The target is a PilZ domain-containing protein from Halobacillus, and the sequence shown may cover only one domain of it.

Target sequence: MRYKRHETLRYKFKDPLPASFKIIKIDDHAVDTTQGHGHIINMSPGGLRLAINLKLPAKQKVQLFVETTILNHSLHFISDVVWTKPVGSTQHYGLIFIDDHHEEIMKILKEYHKKQQSNFLLG

The site lies across several strands. It mixes hydrophobic residues such as I24, F65 and I78 with polar ones such as K22, E67 and H76, and a neighboring helix presents E104.

The binder is a nanobody, numbered sequentially along its chain rather than by an antibody scheme. It starts as: QVQLQESGGGLVQAGGSLRLSCAASGRLSRNSVVGWFRQAPGKEREFVAAIILIVDSTKYVDSVKGRFTISRDNSKNTVYLEMNSLKPEDTAVYYCGANNRITVTENRWGEMKYWGQGTQVTVSS

Predicted starting complex, target first:
């Protein structure tokens, strides 16, 4: 995990993004689970916050496959669950991506932000 | 170390079908992405289809949706591209590519670590 002091971008989506997820690993064991659905609350180049109705196993290491679409980009992530927080009737999970795609994610988030600004100014 | 070998290319008339195979020697992990790419003369290599092995999720370029199907055979360590309703513009060298990790975007050429040597597909009018 690299230390970055000045290029951290965390984008909070005005309308949370639809996403799908699967649990793919619990502790040291690969698992095959059915697809779940949720919403991405925010995203940075290194992780995201996922809101779902499922309580994941406590005190176990859980790895999720997460898929979403941002503009014309299909994105998929393998991520580790690093925290959880109950929010009303849902659970929010902090996820950290296991692969380093910081540059590409930042480019996509900046593009999305620009398009949101254009739509705001026009409408 | 993973080596990829494509097979199944050839000459076919427009409207015909071909099935390409990508056999891996060595072990692809469950979190691997395997994709098919093609390069026509004088053009850049373009993405065709991919399968994310851990979830069996498939992606396709729009121009082949409904005509091409990517699949795998877990027991043979092989990924297939079934190509139906072929058109002359599908003529290209088809390459199999793999990465041992799921990528954030499936259309990045630099994300594949292993490549096969390619198989020619020629669709005559």
């Amino acid at each position: 995990m690299r230390y970055k002091r000045h290029e951290t971008l965390r984008y909070k989506f005005k309308d949370p993004l639809p996403a799908s997820f699967k649990i793919i690993k619990i502790d040291d064991h690969a698992v095959d689970t059915t697809q779940g659905h949720g919403h991405i609350i925010n995203m940075s180049p290194g992780g995201l916050r996922l809101a779902i109705n499922l309580k994941l196993p406590a005190k176990q290491k859980v790895q999720l496959f997460v898929e979403t679409t941002i503009l014309n980009h299909s994105l998929h992530f393998i991520s580790d669950v690093v925290w959880t927080k109950p929010v009303g009737s849902t659970q929010h999970y902090g996820l950290i991506f296991i692969d380093d795609h910081h540059e590409e994610i930042m480019k996509i988030l900046k593009e999305y932000h620009k398009k949101q600004q254009s739509n705001f100014l026009l409408g | 170390q993973v080596q990829l070998q494509e097979s199944g290319g050839g000459l076919v008339q427009a409207g015909g079908s071909l099935r390409l195979s990508c056999a891996a020697s060595g072990r692809l992990s469950r979190n691997s992405v395997v994709g098919w790419f093609r390069q026509a003369p004088g053009k850049e290599r373009e993405f065709v289809a991919a399968i994310i092995l851990i979830v069996d999720s498939t992606k396709y370029v729009d121009s082949v949706k409904g005509r091409f199907t990517i699949s795998r055979d877990n027991s043979k360590n092989t990924v297939y591209l079934e190509m139906n309703s072929l058109k002359p513009e599908d003529t290209a060298v088809y390459y199999c590519g793999a990465n041992n990790r799921i990528t954030v975007t499936e259309n990045r050429w630099g994300e594949m670590k292993y490549w096969g040597q390619g198989t020619q597909v020629t669709v005559s009018s």

All structures and outcomes here are computed, and none has been checked by experiment. Each trial changes the template, meaning the best design so far, and is compared with it.

## Trial 1: V55E, R101V

If the binder undergoes V55E and R101V, its complex is predicted to form less readily. In the template, V55 of CDR2 rests against the target's K22 and F65, while R101 of CDR3 has no stable partner. The variant cannot be placed reliably on the target. A charge beside the F65 ring may be costly, but the changes are not tested separately.

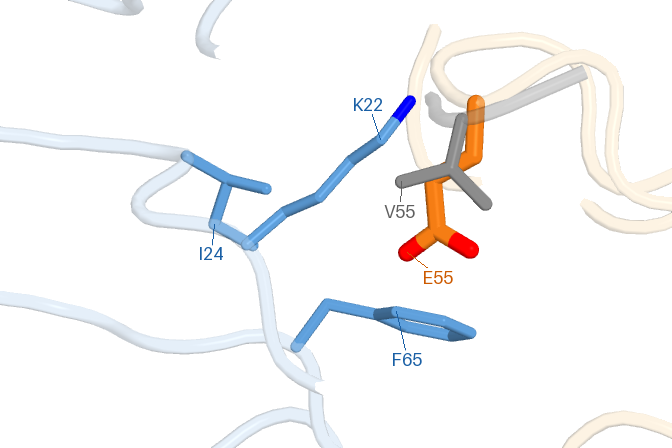
V55E near the target's K22, I24 and F65, with the variant laid onto the earlier pose, the old side chain gray, the new one orange and target residues blue. These views use one predicted model apiece and draw its polar contacts as dashes; the text counts only contacts that most of the models share.

## Trial 2: S57R, E106D

According to the prediction, S57R with E106D makes the binder far better at holding the target. In CDR2, S57 only grazes the target's E67, whereas the long, positive arginine forms a salt bridge with it and hydrogen-bonds to Q35. In CDR3, E106 has no lasting contact, but D106 lies against the target's H76 and pairs backbone to backbone with S74. The binder's T105 also gains a hydrogen bond to the target's E104. Either change could contribute, and both enter the template.

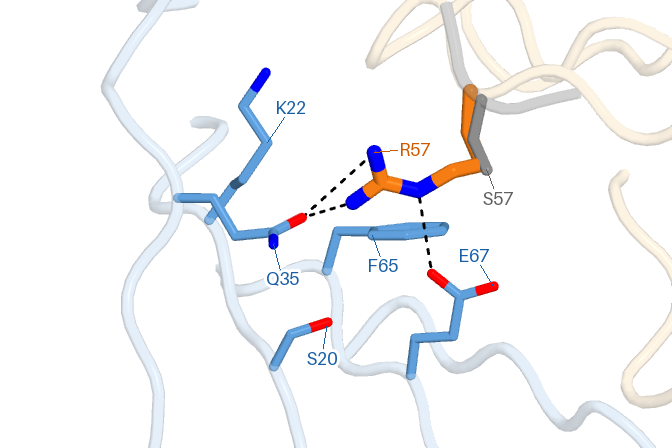
S57R with the target's S20, K22, Q35, F65 and E67.

## Trial 3: I54V, W109F

The computed effect of I54V with W109F is favorable for binding. In CDR2, I54 touches the target's I24, and the smaller valine touches F65 as well, suggesting a closer fit. Neither aromatic residue at CDR3 position 109 makes a steady contact, though the neighboring R108 now leans on the target's E104. Both changes carry forward.

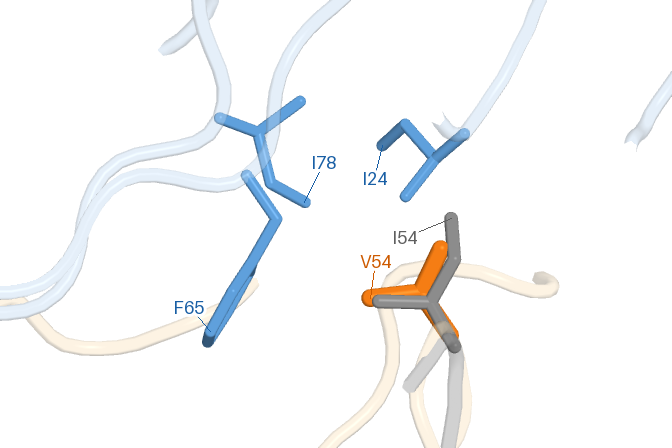
I54V with the target's I24, F65 and I78.

## Trial 4: V55A, R57W

For the binder carrying V55A and R57W, predicted association is disfavored relative to the template. A55 stays on the target's F65 and trades packing against K22 for a backbone hydrogen bond. W57 spreads over F65, E67 and H76 but lacks arginine's bonds to Q35 and E67. The binder's K59 also loses its salt bridge to E67, and its D56 comes near the target's like-charged D32. Aromatic packing seems a poor exchange for charge pairing here.

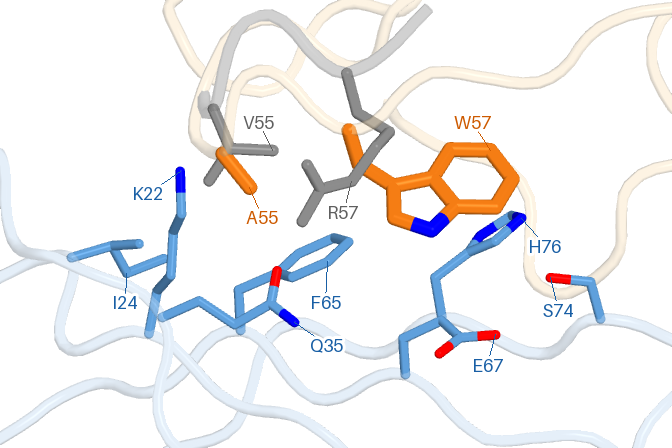
R57W and V55A with target residues including K22, Q35, F65, E67 and H76.

## Trial 5: T105S

With T105S, the complex is expected to form less readily. T105 in CDR3 both hydrogen-bonds to the target's E104 and packs against it. Serine keeps the hydroxyl but lacks the methyl, and here it finds no steady partner. The binder's R30, V104 and R108 also lose contacts with the target's I24 backbone, F77 and E104, respectively. In this template, the methyl may help seat the loop.

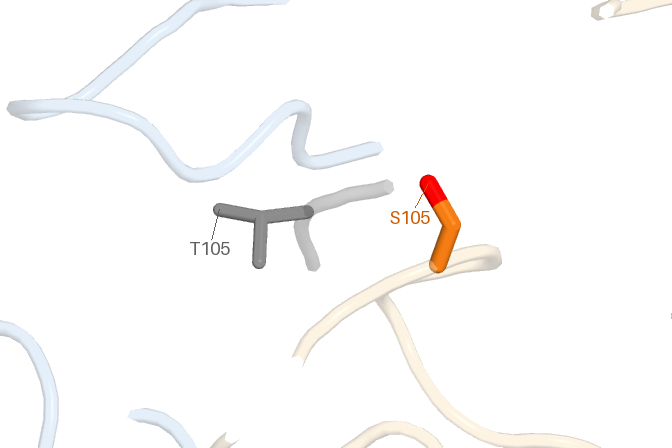
T105S, with the old binder laid onto the new pose and no target residue close enough to draw.

## Trial 6: N31Y, I52D

The prediction is that N31Y with I52D leaves the binder far worse at holding the target. In the template, N31 of CDR1 touches the target's I78, and I52 of CDR2 covers F65 and H76. The variant has no dependable placement. Burying aspartate against those rings is a plausible cause, although the bulky tyrosine could also interfere.

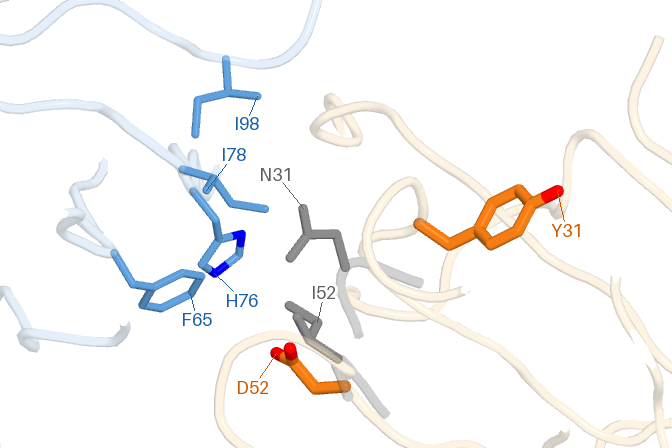
I52D and N31Y with the target's F65, H76, I78 and I98.

## Trial 7: I52P, I102T, D106T

Together, I52P, I102T and D106T have a strongly unfavorable predicted effect on binding. P52 keeps the target's F65 but leaves H76. In CDR3, T102 exchanges isoleucine's packing on F65 and I78 for a backbone hydrogen bond to H76, and T106 loses aspartate's hydrogen bond to H76.

The binder shifts, its V104 loses backbone pairing with H76, and its R30 approaches the target's like-charged K25. New hydrogen bonds from CDR1 to the target's Q63 and H101 apparently do not compensate.

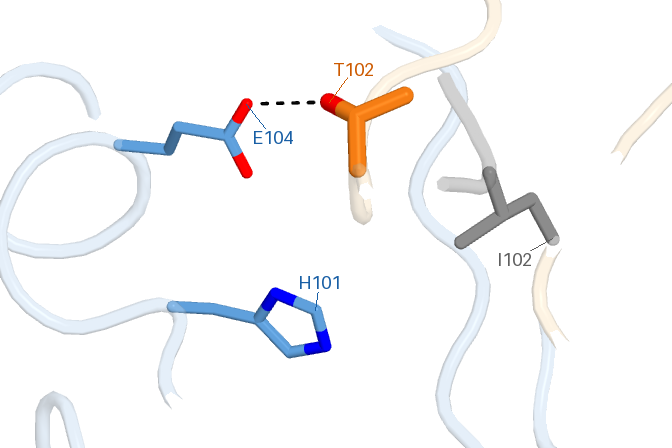
I102T near the target's H101 and E104, with the old binder laid onto the new pose.

## Trial 8: I52V, K59G

For the binder carrying I52V and K59G, modelled association is heavily disfavored. The shorter V52 reaches the target's F65 but not H76. Glycine removes the CDR2 lysine that pairs with E67 and both packs against and hydrogen-bonds to H76. The binder moves, and its V104 loses F77 and the backbone pairing with H76. Both changes withdraw support from H76, which may explain why CDR3 slips.

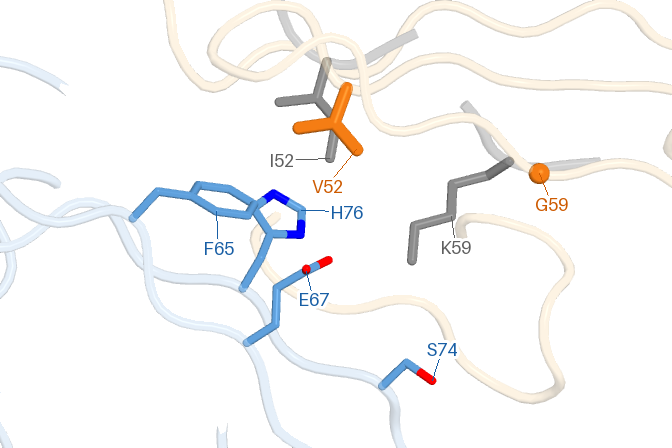
I52V and K59G with the target's F65, E67, S74 and H76.

## Trial 9: V54A, D106E

If the binder undergoes V54A and D106E, its complex is predicted to form much less readily. A54 touches the target's F65 and I78 but gives up I24. The longer E106 loses aspartate's hydrogen bond to H76 and merely brushes N72. The binder repositions, separating its K59 from the target's E67 and its I102 from I78. Chemical character is conserved at both positions, so side-chain size is the likely issue.

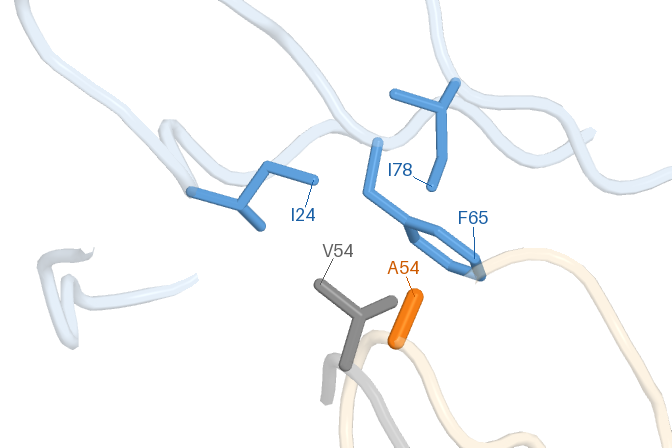
V54A with the target's I24, F65 and I78.

## Trial 10: T103P

According to the prediction, T103P makes the binder better at holding the target. T103 in CDR3 hardly reaches the target's H76, whereas P103 makes a backbone hydrogen bond to it. The binder's V104 loses its contact with L75. Proline restricts the backbone and may hold the loop in a shape suited to this strand. P103 joins the template.

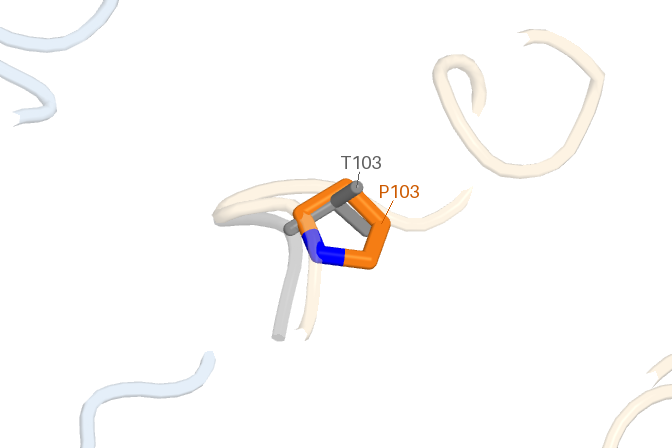
T103P, with no target residue close enough to draw.

## Trial 11: R108L

The computed effect of R108L is unfavorable for binding. R108 in CDR3 lies against the target's E104 and forms a salt bridge with it, while leucine makes no lasting contact. The bridge from the binder's K59 to E67 also disappears. This single change suggests that a long, positive side chain suits the acidic spot on the helix.

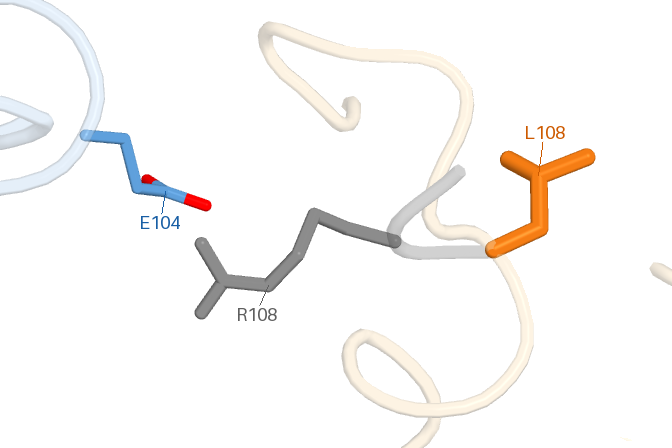
R108L with the target's E104.

## Trial 12: V54L

With V54L, predicted association is disfavored relative to the template. Valine sits on the target's I24 and F65, whereas leucine keeps I24 and exchanges F65 for I78. Both are hydrophobic, so the difference probably lies in valine's compact shape.

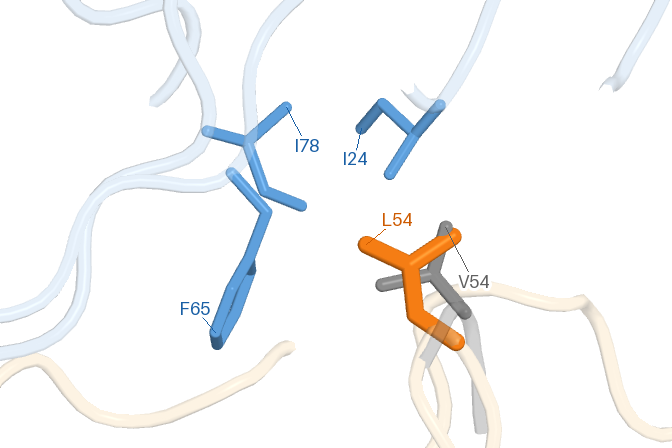
V54L with the target's I24, F65 and I78.

## Trial 13: T105S

If the present template undergoes T105S, its complex is expected to form about as readily. Threonine's hydrogen bond and packing with the target's E104 give way to glancing contacts with H73 through H76 and E104. The template now has P103, which may make the loop less dependent on threonine than in trial 5, though the contacts do not establish this. T105 stays.

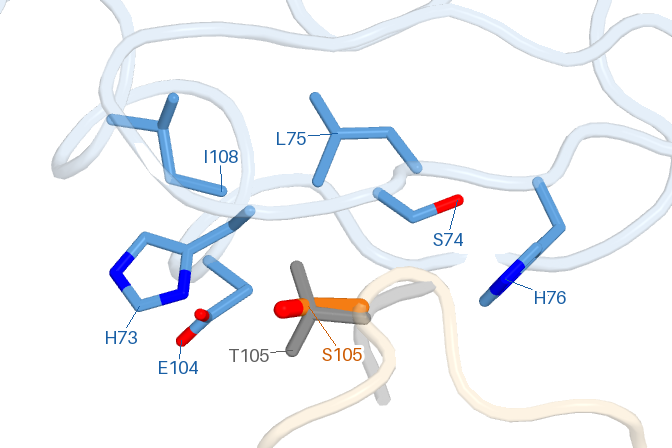
T105S with the target's H73, S74, L75, H76, E104 and I108.

## Trial 14: V55H, R101Y, I102L

In the prediction, V55H, R101Y and I102L make the binder far worse at holding the target. H55 keeps the target's K22 and F65 and adds I24, and L102 retains isoleucine's contacts with H76 and I78. Y101 loses arginine's contact with D99. The binder's R57 releases Q35, while its K59 and N107 gain hydrogen bonds to S74 and H73. These modest exchanges do not explain so large a drop.

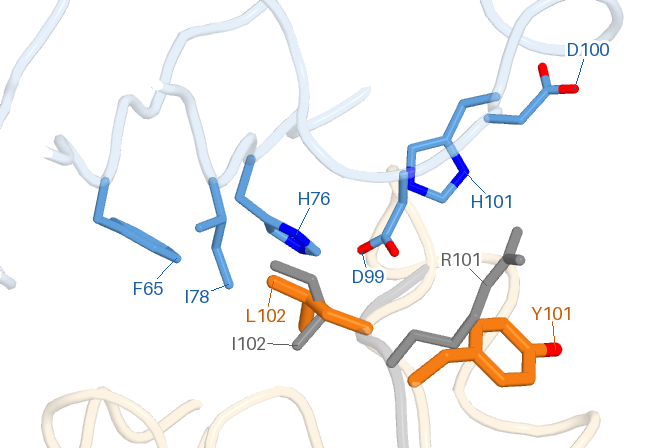
I102L and R101Y with target residues including F65, H76, I78 and D99.

## Trial 15: S32G, T105S, N107S

The combined effect of S32G, T105S and N107S is predicted to favor binding. Position 32 in CDR1 has no steady contact before or after. S105 replaces threonine's contacts with a backbone hydrogen bond to the target's E104. N107 only skims E104, but the smaller S107 settles against H73.

The binder's K59 gains contacts with the target's S74 and H76, and its V104 regains L75. Its R30 leaves I24 and A30, and P103 loses its bond to H76. Since T105S alone has not helped, the gain probably involves the other changes or the combination. All three are kept.

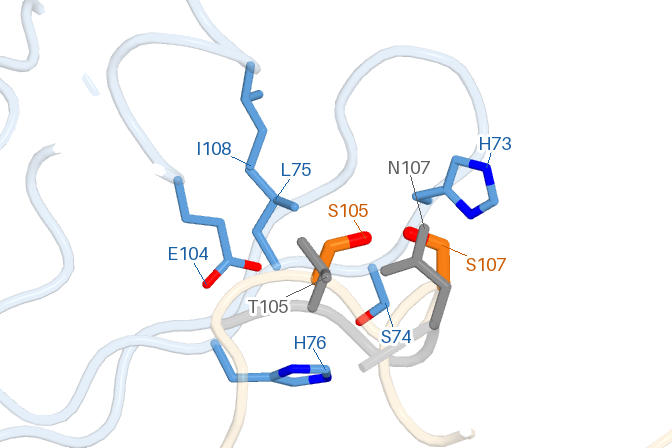
T105S and N107S with target residues including H73, S74, H76 and E104.

## Trial 16: I52L, M112P

For the binder carrying I52L and M112P, computed association is disfavored. L52 still covers the target's F65 and H76, and CDR3 position 112 has no steady contact either way. The binder's S105 gains a hydrogen bond to E104, but K59 loses S74 and its packing on H76, and V104 loses L75. Either leucine's shape or proline's stiffness might disturb these neighbors.

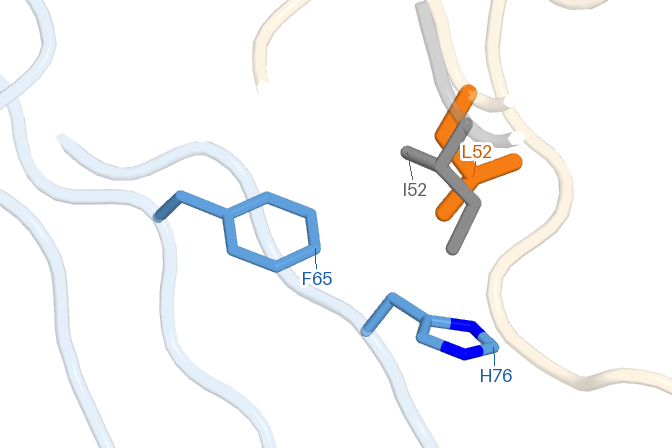
I52L with the target's F65 and H76.

## The resulting design

The best design overall comes from trial 15 and carries S32G, I54V, S57R, T103P, T105S, E106D, N107S and W109F. It is predicted to bind far better than the start, with a confidently modelled interface.

Final sequence: QVQLQESGGGLVQAGGSLRLSCAASGRLSRNGVVGWFRQAPGKEREFVAAIILVVDRTKYVDSVKGRFTISRDNSKNTVYLEMNSLKPEDTAVYYCGANNRIPVSDSRFGEMKYWGQGTQVTVSS

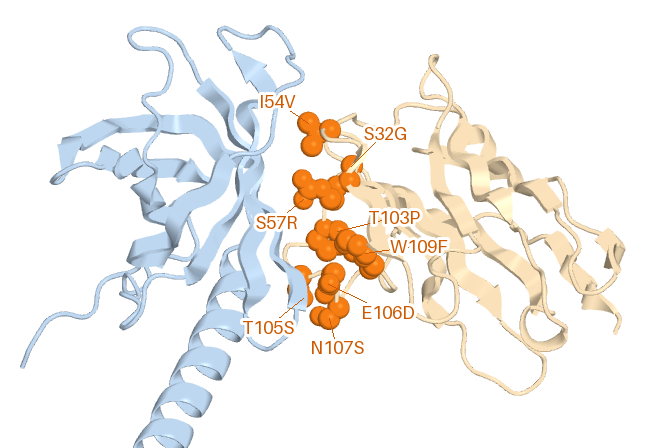
The whole final complex, with the target pale blue, the binder pale orange and side chains that differ from the start as orange spheres.

## What the target wants

The predictions favor branched hydrophobic side chains over the target's I24, F65, H76 and I78, supplied by the binder's I52, V54, V55 and I102. Around these, they favor long, positive side chains: the binder's R57 and K59 for the target's E67, and R108 for its E104.

They also favor a CDR3 that follows the target's strand from H73 to F77. Proline suits position 103, the binder's V104 pairs its backbone with H76 while packing between strand and helix, and the short, acidic D106 bonds to H73 and S74. Small polar residues fit at 105 and 107, with serine at 105 depending on context.

The predictions argue against acidic residues on the hydrophobic patch, removing the positive partners of E67 and E104, and assuming that similar side chains are interchangeable. Single changes support valine over leucine at 54, proline at 103 and arginine at 108, while most other preferences are inferred from changes made together.